# Editing a minibinder against a bacterial DUF4198 domain-containing protein

Target sequence: MKARLLAALLGAFVAASAHAHHSFAMFDSENQIRLVGKVVEYTWQNPHVYIELEARDPRDPKGKPQYWSIECANPGILNRLGWKFNMIKKNDQITIVVAPLRTKEPGALLKQIKLPDGRVFGNGGPAGPPNISIEDGKKLTGAKL

Starting binder: MTLEEKFVEFMRRHAKYRGEEDYDKILKEFLEKNLEELKKTSSRMGQFLLFAEYYKEQKKKQQ

Here is the predicted structure of the unmutated complex.
Amino acid sequence: MKARLLAALLGAFVAASAHAHHSFAMFDSENQIRLVGKVVEYTWQNPHVYIELEARDPRDPKGKPQYWSIECANPGILNRLGWKFNMIKKNDQITIVVAPLRTKEPGALLKQIKLPDGRVFGNGGPAGPPNISIEDGKKLTGAKL
Amino acid sequence: MTLEEKFVEFMRRHAKYRGEEDYDKILKEFLEKNLEELKKTSSRMGQFLLFAEYYKEQKKKQQ
């Protein structure tokens, strides 16, 4: 019974992973992380806006800074959320909450961004809201769904 | 710039931060062998994932 249940769970996981290959399943929305770092590039274009960020990986506290690729929504979605094409500049120090790649490569899906002036913006992505606080990285309790 | 060209530019900066001797070599091999698949991939993150799987497979072959 337990072996069959475990095999069924593993089979469902494999099928879900394969089915989600063309979705946001590559990002770990359950185990979000908070990155604090310096903007290296900000690319405003379709189909996705990208932020390239120099930041330490909080999951590897002894590691050196990594060079991250942060995927955002398209310009149209971001404009509706209050983003502007010129609101982020090279060398800005920002704080972000992201869903990292499951592969542990420094790539992630943006959940939330805090600009140097303190303004906070969302991404509007289909992966859902942040589950940690952009202010201190502590897990958000239920209320932010 | 094309999506592929932006991916390569990102990967070169990223590789510098990795500091692993094999990383640049494997990246060059990947780009040479997987150009068609890269062009089918519609996002930088999808391209990054594709490379991550290739890199993992090459490291397994070294053992």

All structures, and every change in binding, were predicted computationally and were not confirmed by measurement.

## 1. M45Y, F48Q, L49P, A52L

This mutant underperformed the starting binder by a wide margin in silico, so the start remained the template, the best design so far. All four edits fell on helix 3, where M45 had rested among the target's M26, F27, L101 and G107, with F48, L49 and A52 covering the neighbouring surface. No reliable pose emerged. Plausibly, tyrosine crowded the site, glutamine gave up nonpolar contact and proline disrupted the helix.

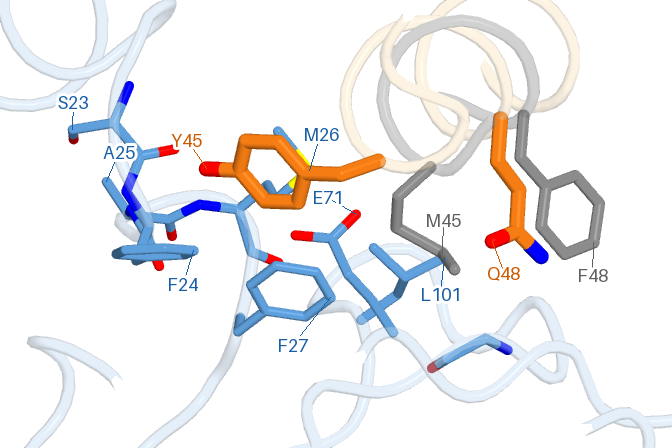
M45Y and F48Q laid onto the earlier pose near target M26, F27 and L101, with old side chains gray, new ones orange and target residues blue. Here and below, any dashes link polar atoms that lie close in one sampled model; the text follows the consensus of the predictions, so the two can differ.

## 2. H14Q, E32K

With H14Q and E32K, predicted affinity fell. On helix 1, H14 had lain against the target's Y67 and P106, which the glutamine only grazed. Position 32, on helix 2, made no lasting contact with either charge. The looser packing may have mattered, but so may the charge reversal.

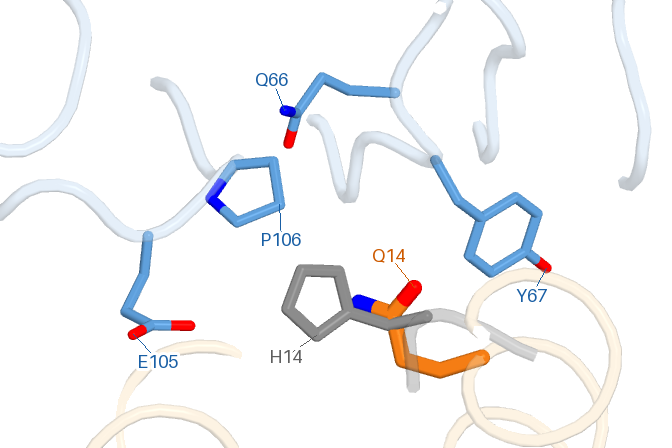
H14Q beside target Y67 and P106.

## 3. T2S, H14Q, D24E, S42T

This mutant outperformed the template in silico and replaced it. Here Q14 packed against target Y67 and hydrogen-bonded to its backbone, a natural role for an amide. The salt bridge to target E105 also passed from the binder's R18 to its K56. The other edited residues had no stable contact with the target. Since H14Q had now appeared in both a loss and a gain, its effect seemed to depend on context.

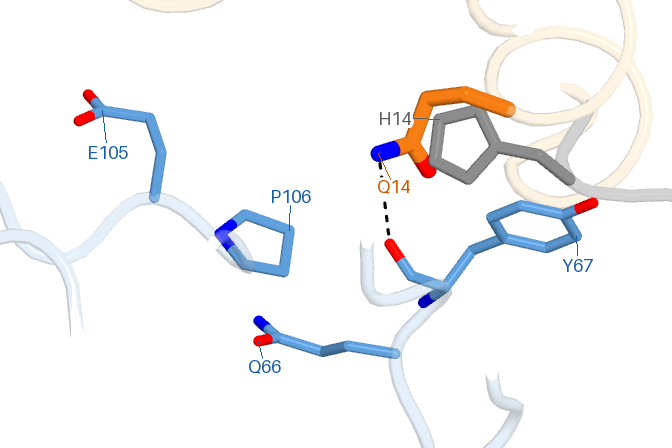
H14Q with target Q66, Y67, E105 and P106.

## 4. F10Y, E37K, R44F, L49W

By the model, this combination was far less likely to bind, and it could not be placed with confidence. In the template, F10 packed on the target's E52, Y67 and S69, while R44 lay on Y50, paired with E52 and hydrogen-bonded to S69. Phenylalanine could supply neither polar interaction, and tryptophan may have been too bulky for L49's place by target M26, L101 and T103. E37 lay outside the interface.

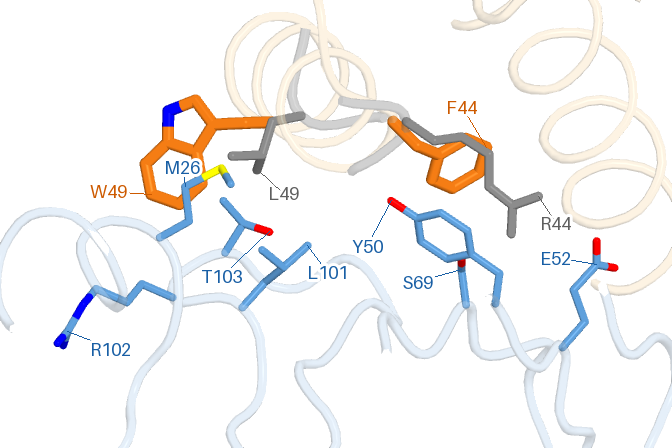
L49W and R44F near target M26, Y50, E52 and L101.

## 5. Q14A, Y17S, R44T

These three truncations were predicted to bind more weakly. Binder Y17 had stretched across the target's E54, P65, Q66 and Y67, whereas serine reached only Y67. A14 lost the hydrogen bond to the Y67 backbone, and T44 kept target Y50 but not E52 or S69. The pose shifted, and new contacts from the binder's K6 and F10 apparently did not compensate.

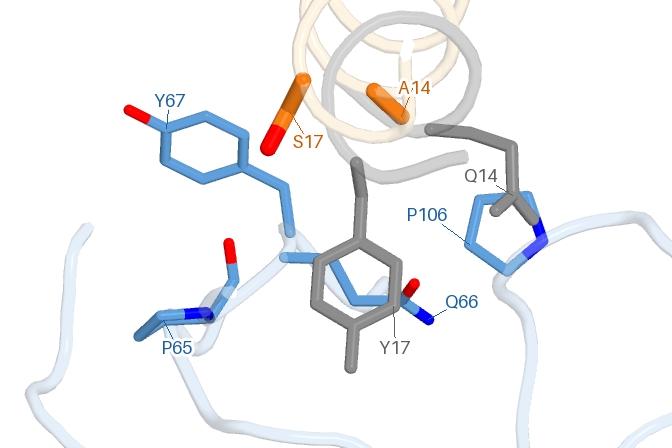
Y17S and Q14A by target P65, Q66 and Y67, with the old binder laid onto the new pose.

## 6. M45H, F48Y, L50D

Predicted affinity fell sharply for this mutant, which had no dependable pose. Each edit made helix 3 more polar. Histidine replaced a flexible methionine beside target M26 and F27, and tyrosine added a hydroxyl to the ring that had packed on target L101, E105 and P106. Binder L50 had no steady target contact, so aspartate there may instead have unsettled the fold.

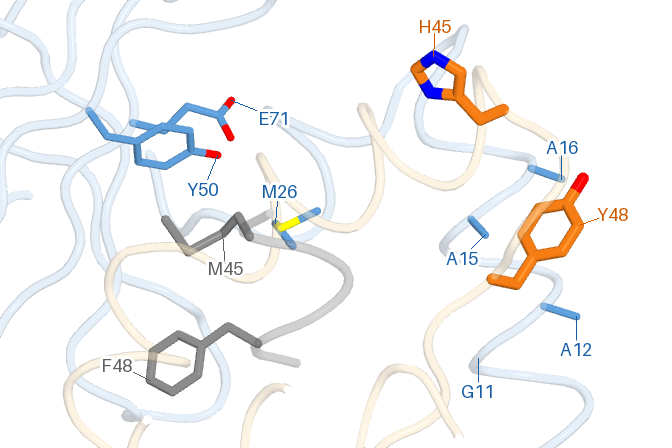
M45H and F48Y laid onto the earlier pose, with target residues including M26, Y50 and E71.

## 7. F10K, R44W, F48L, K56R

The mutant carrying these edits badly underperformed in silico. K10 formed a salt bridge with target E52, but binder R13 and position 44 lost theirs, and F10's aromatic packing was gone. W44 still contacted the target's Y50 and S69, while L48 only brushed L101. R56 preserved the bridge to target E105. One new ion pair seemed poor payment for these losses.

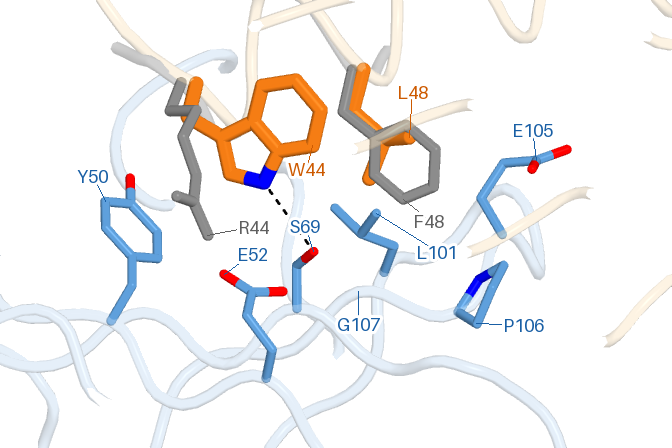
R44W and F48L among target Y50, E52, S69 and L101.

## 8. E37M, G46N, E53K

Predicted affinity rose with these edits, and all three entered the template. The contacts did not explain the gain: positions 37 and 53 stayed clear of the target, and N46, like the glycine, merely skimmed target M26. Elsewhere, binder K6 traded target Q45 for T43, and L49 lost target T103. Removing two glutamates might have suited the acidic target surface.

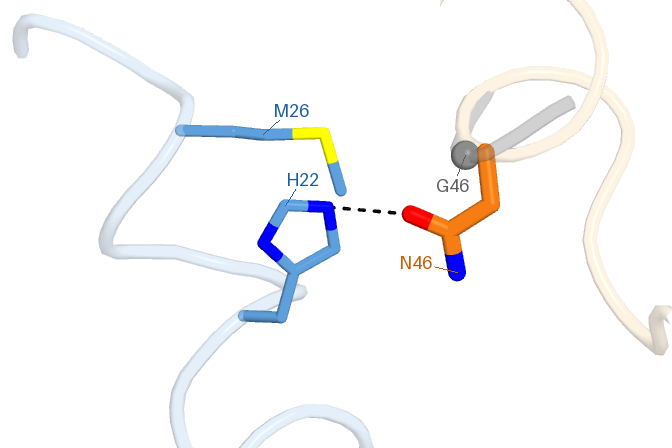
G46N near target H22 and M26.

## 9. L38I, N46G

This pair was predicted to bind more tightly and became the template. Position 38, on helix 2, was off the interface before and after, and restoring G46 removed only a glancing contact with target M26. Again the contacts offered no explanation, although the result suggested that asparagine had not been essential to the previous gain.

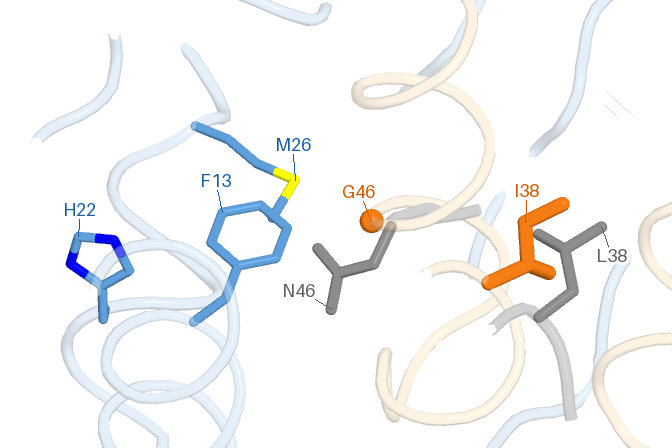
N46G and L38I, with target F13, H22 and M26.

## 10. Q14H, M37E, R44P

The model rated this mutant much less likely to bind. P44 still touched target Y50 but could not form the arginine's salt bridge with E52. The pose moved, and H14 lay on target P106 where Q14 had lain on Y67. E37 stayed off the interface. The lost bridge was a plausible cause, though two reversions accompanied it.

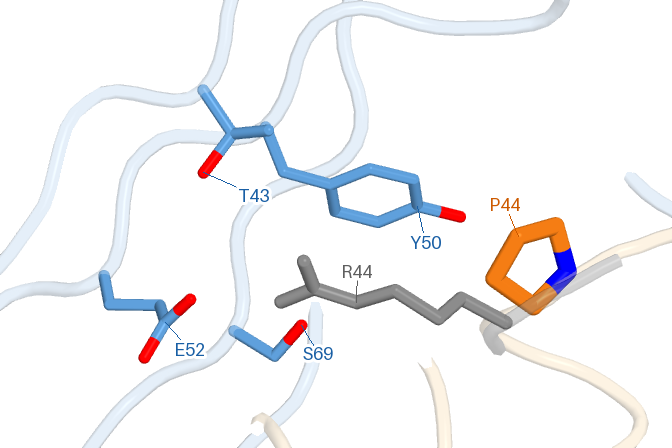
R44P by target Y50, E52 and S69.

## 11. R13I, T41W, R44L, L49M

A large drop in predicted affinity followed these edits. Both arginines that paired with target E52 became hydrophobic: I13 retained only packing on target Y67, and L44 contacted Y50. M49 kept the leucine's partners, and W41, in a loop, found none. In the shifted pose binder K6 took over E52, apparently an inadequate substitute, while K56 lost target E105.

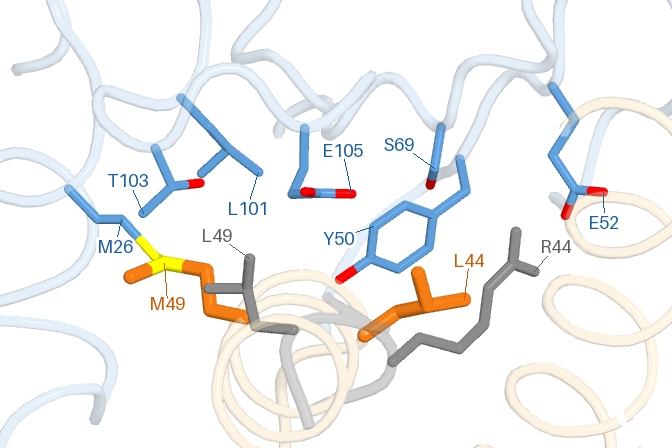
L49M and R44L near target M26, Y50, E52 and L101.

## 12. F10R, R44F, M45T

This mutant was predicted to bind far more weakly, and no trustworthy pose was found. Swapping the binder's phenylalanine and arginine preserved composition, but probably misplaced both the ring that packed on target Y67 and the charge that met E52. Short, branched threonine was also unlikely to span M45's site from target M26 to G107.

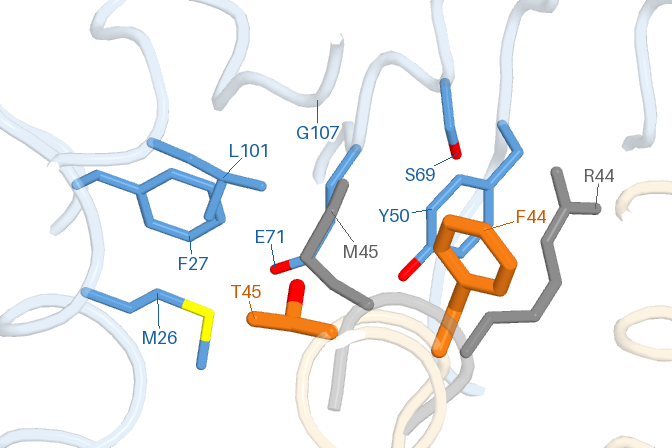
M45T and R44F laid onto the earlier pose near target M26, F27, Y50 and L101.

## 13. F10L, R44I, G46A, L49M

In silico, this set underperformed the template heavily. L10 kept only Y67 of the phenylalanine's target partners, I44 scarcely reached Y50 and lost the E52 bridge, and M49 held M26 but not L101. A46 made no lasting contact. The pose shifted and binder K6 again paired with E52, so hydrophobicity alone seemed insufficient without the right shape and charge.

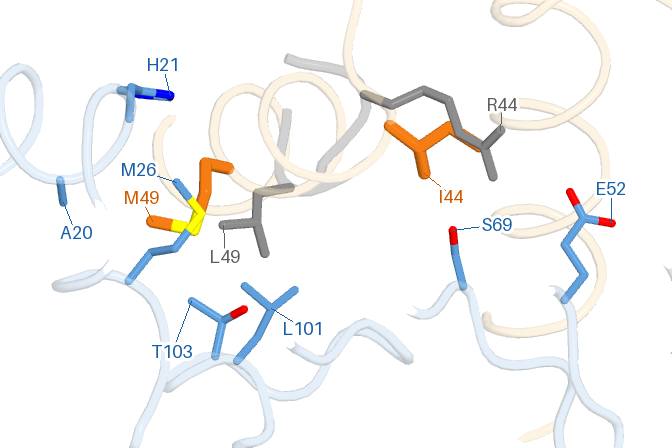
L49M and R44I near target M26, E52, S69 and L101.

## 14. Y17L, K53Y

Predicted affinity dropped steeply with Y17L and K53Y. Leucine kept the target's Q66 and Y67 but lost E54 and P65, which the broader ring had covered. Y53 picked up L6 and L10 near the target's N-terminus. The binder shifted, bringing its E9 close to the like-charged target E41 and parting F48 from target P106. Either edit could have driven the move.

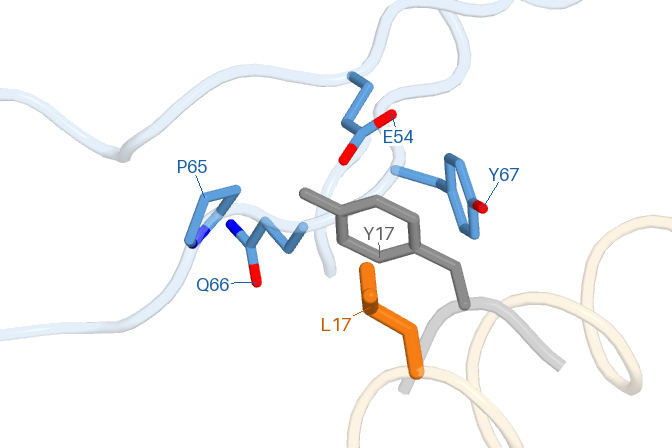
Y17L beside target E54, P65, Q66 and Y67.

## 15. F10R, T41M, M45H, L49Y

Binding was much less likely for this mutant, by the model, and its placement was uncertain. F10, M45 and L49 had supplied nonpolar packing against the target's Y67, F27 and M26, respectively, and each gave way to a more polar residue that would probably be costlier to bury. T41 had been off the interface.

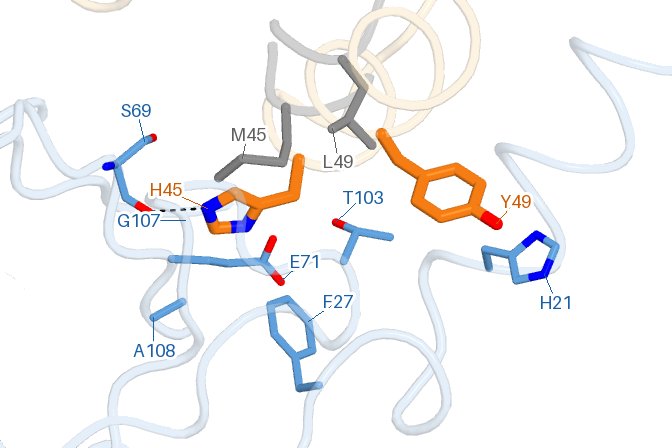
M45H and L49Y near target F27, S69, E71 and T103.

## 16. M37E, R44P, M45V

These edits gave much weaker predicted binding. P44 packed on the target's H48, Y50 and E71, but the E52 bridge was absent. V45 kept most of the methionine's neighbours yet lost target M26 and the backbone hydrogen bond to Y50, and binder F48 slipped off target L101. E37 remained uninvolved. New hydrogen bonds from binder Y17 and S43 evidently did not make up the difference.

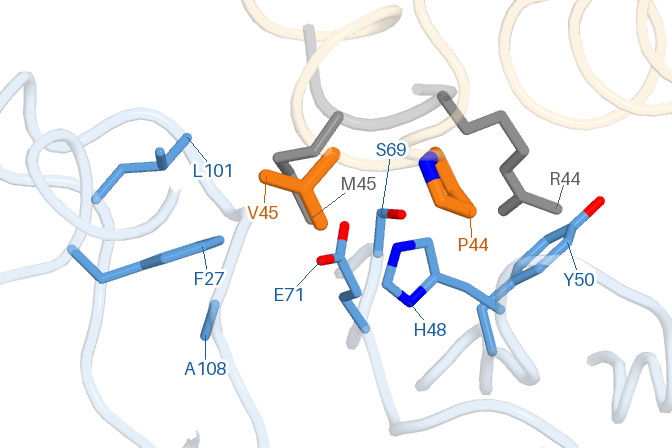
M45V and R44P among target F27, H48, Y50 and E71.

## 17. M11A, Q14H, M37E, R44P

This mutant also fell far short of the template in silico. It repeated the edits of mutant 10 and added M11A, and now no convincing pose was obtained. Binder M11 had made no steady target contact, so shortening it may have loosened the binder's own packing, on top of losing R44's bridge to target E52.

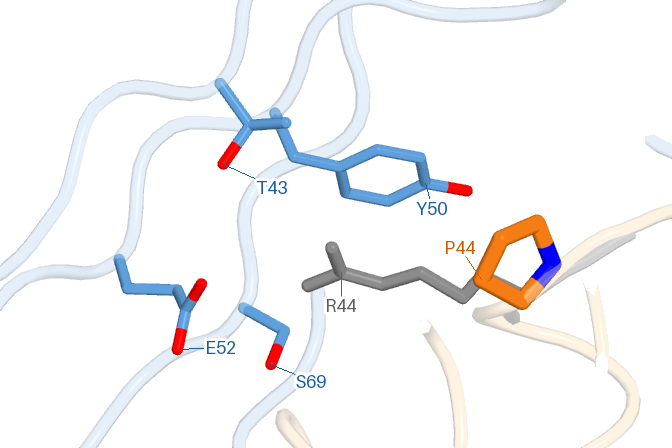
R44P with target T43, Y50, E52 and S69.

## What the predictions favor

The best design was mutant 9, which carried T2S, H14Q, D24E, E37M, L38I, S42T and E53K. It far outperformed the start in silico and had a confidently modelled interface.

Final binder: MSLEEKFVEFMRRQAKYRGEEDYEKILKEFLEKNLEMIKKTTSRMGQFLLFAKYYKEQKKKQQ

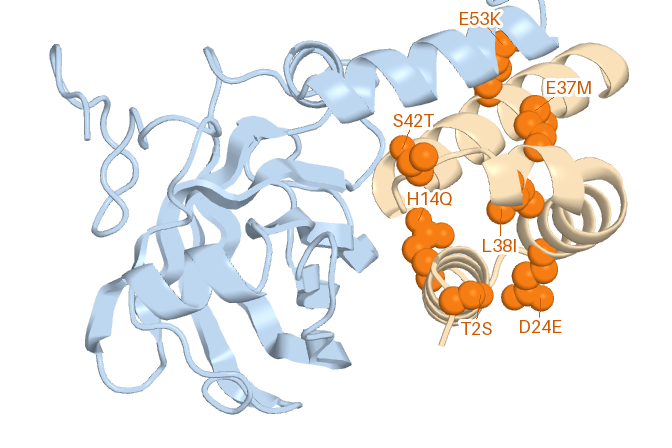
The final complex, with the target pale blue, the binder pale orange and side chains that differ from the start as orange spheres.

The gains came from edits mostly outside the interface, and the central contacts stayed. No edit was tested alone, so the preferences are inferences.

On helix 1, the predictions favored aromatic rings at F10 and Y17, packed around target Y67, with Q14 tolerated alongside. Acidic target residues were best met by long, basic side chains: R13 and R44 for E52, and K56 for E105. On helix 3, the patch around target M26, F27, L101 and P106 favored flexible M45, aromatic F48 and medium-sized L49, with small A52 at its edge.

The predictions argued against replacing R44 with an uncharged residue, shrinking F10, Y17 or F48, and putting polar, bulky or branched side chains at position 45. Every mutant that did so had lower predicted affinity.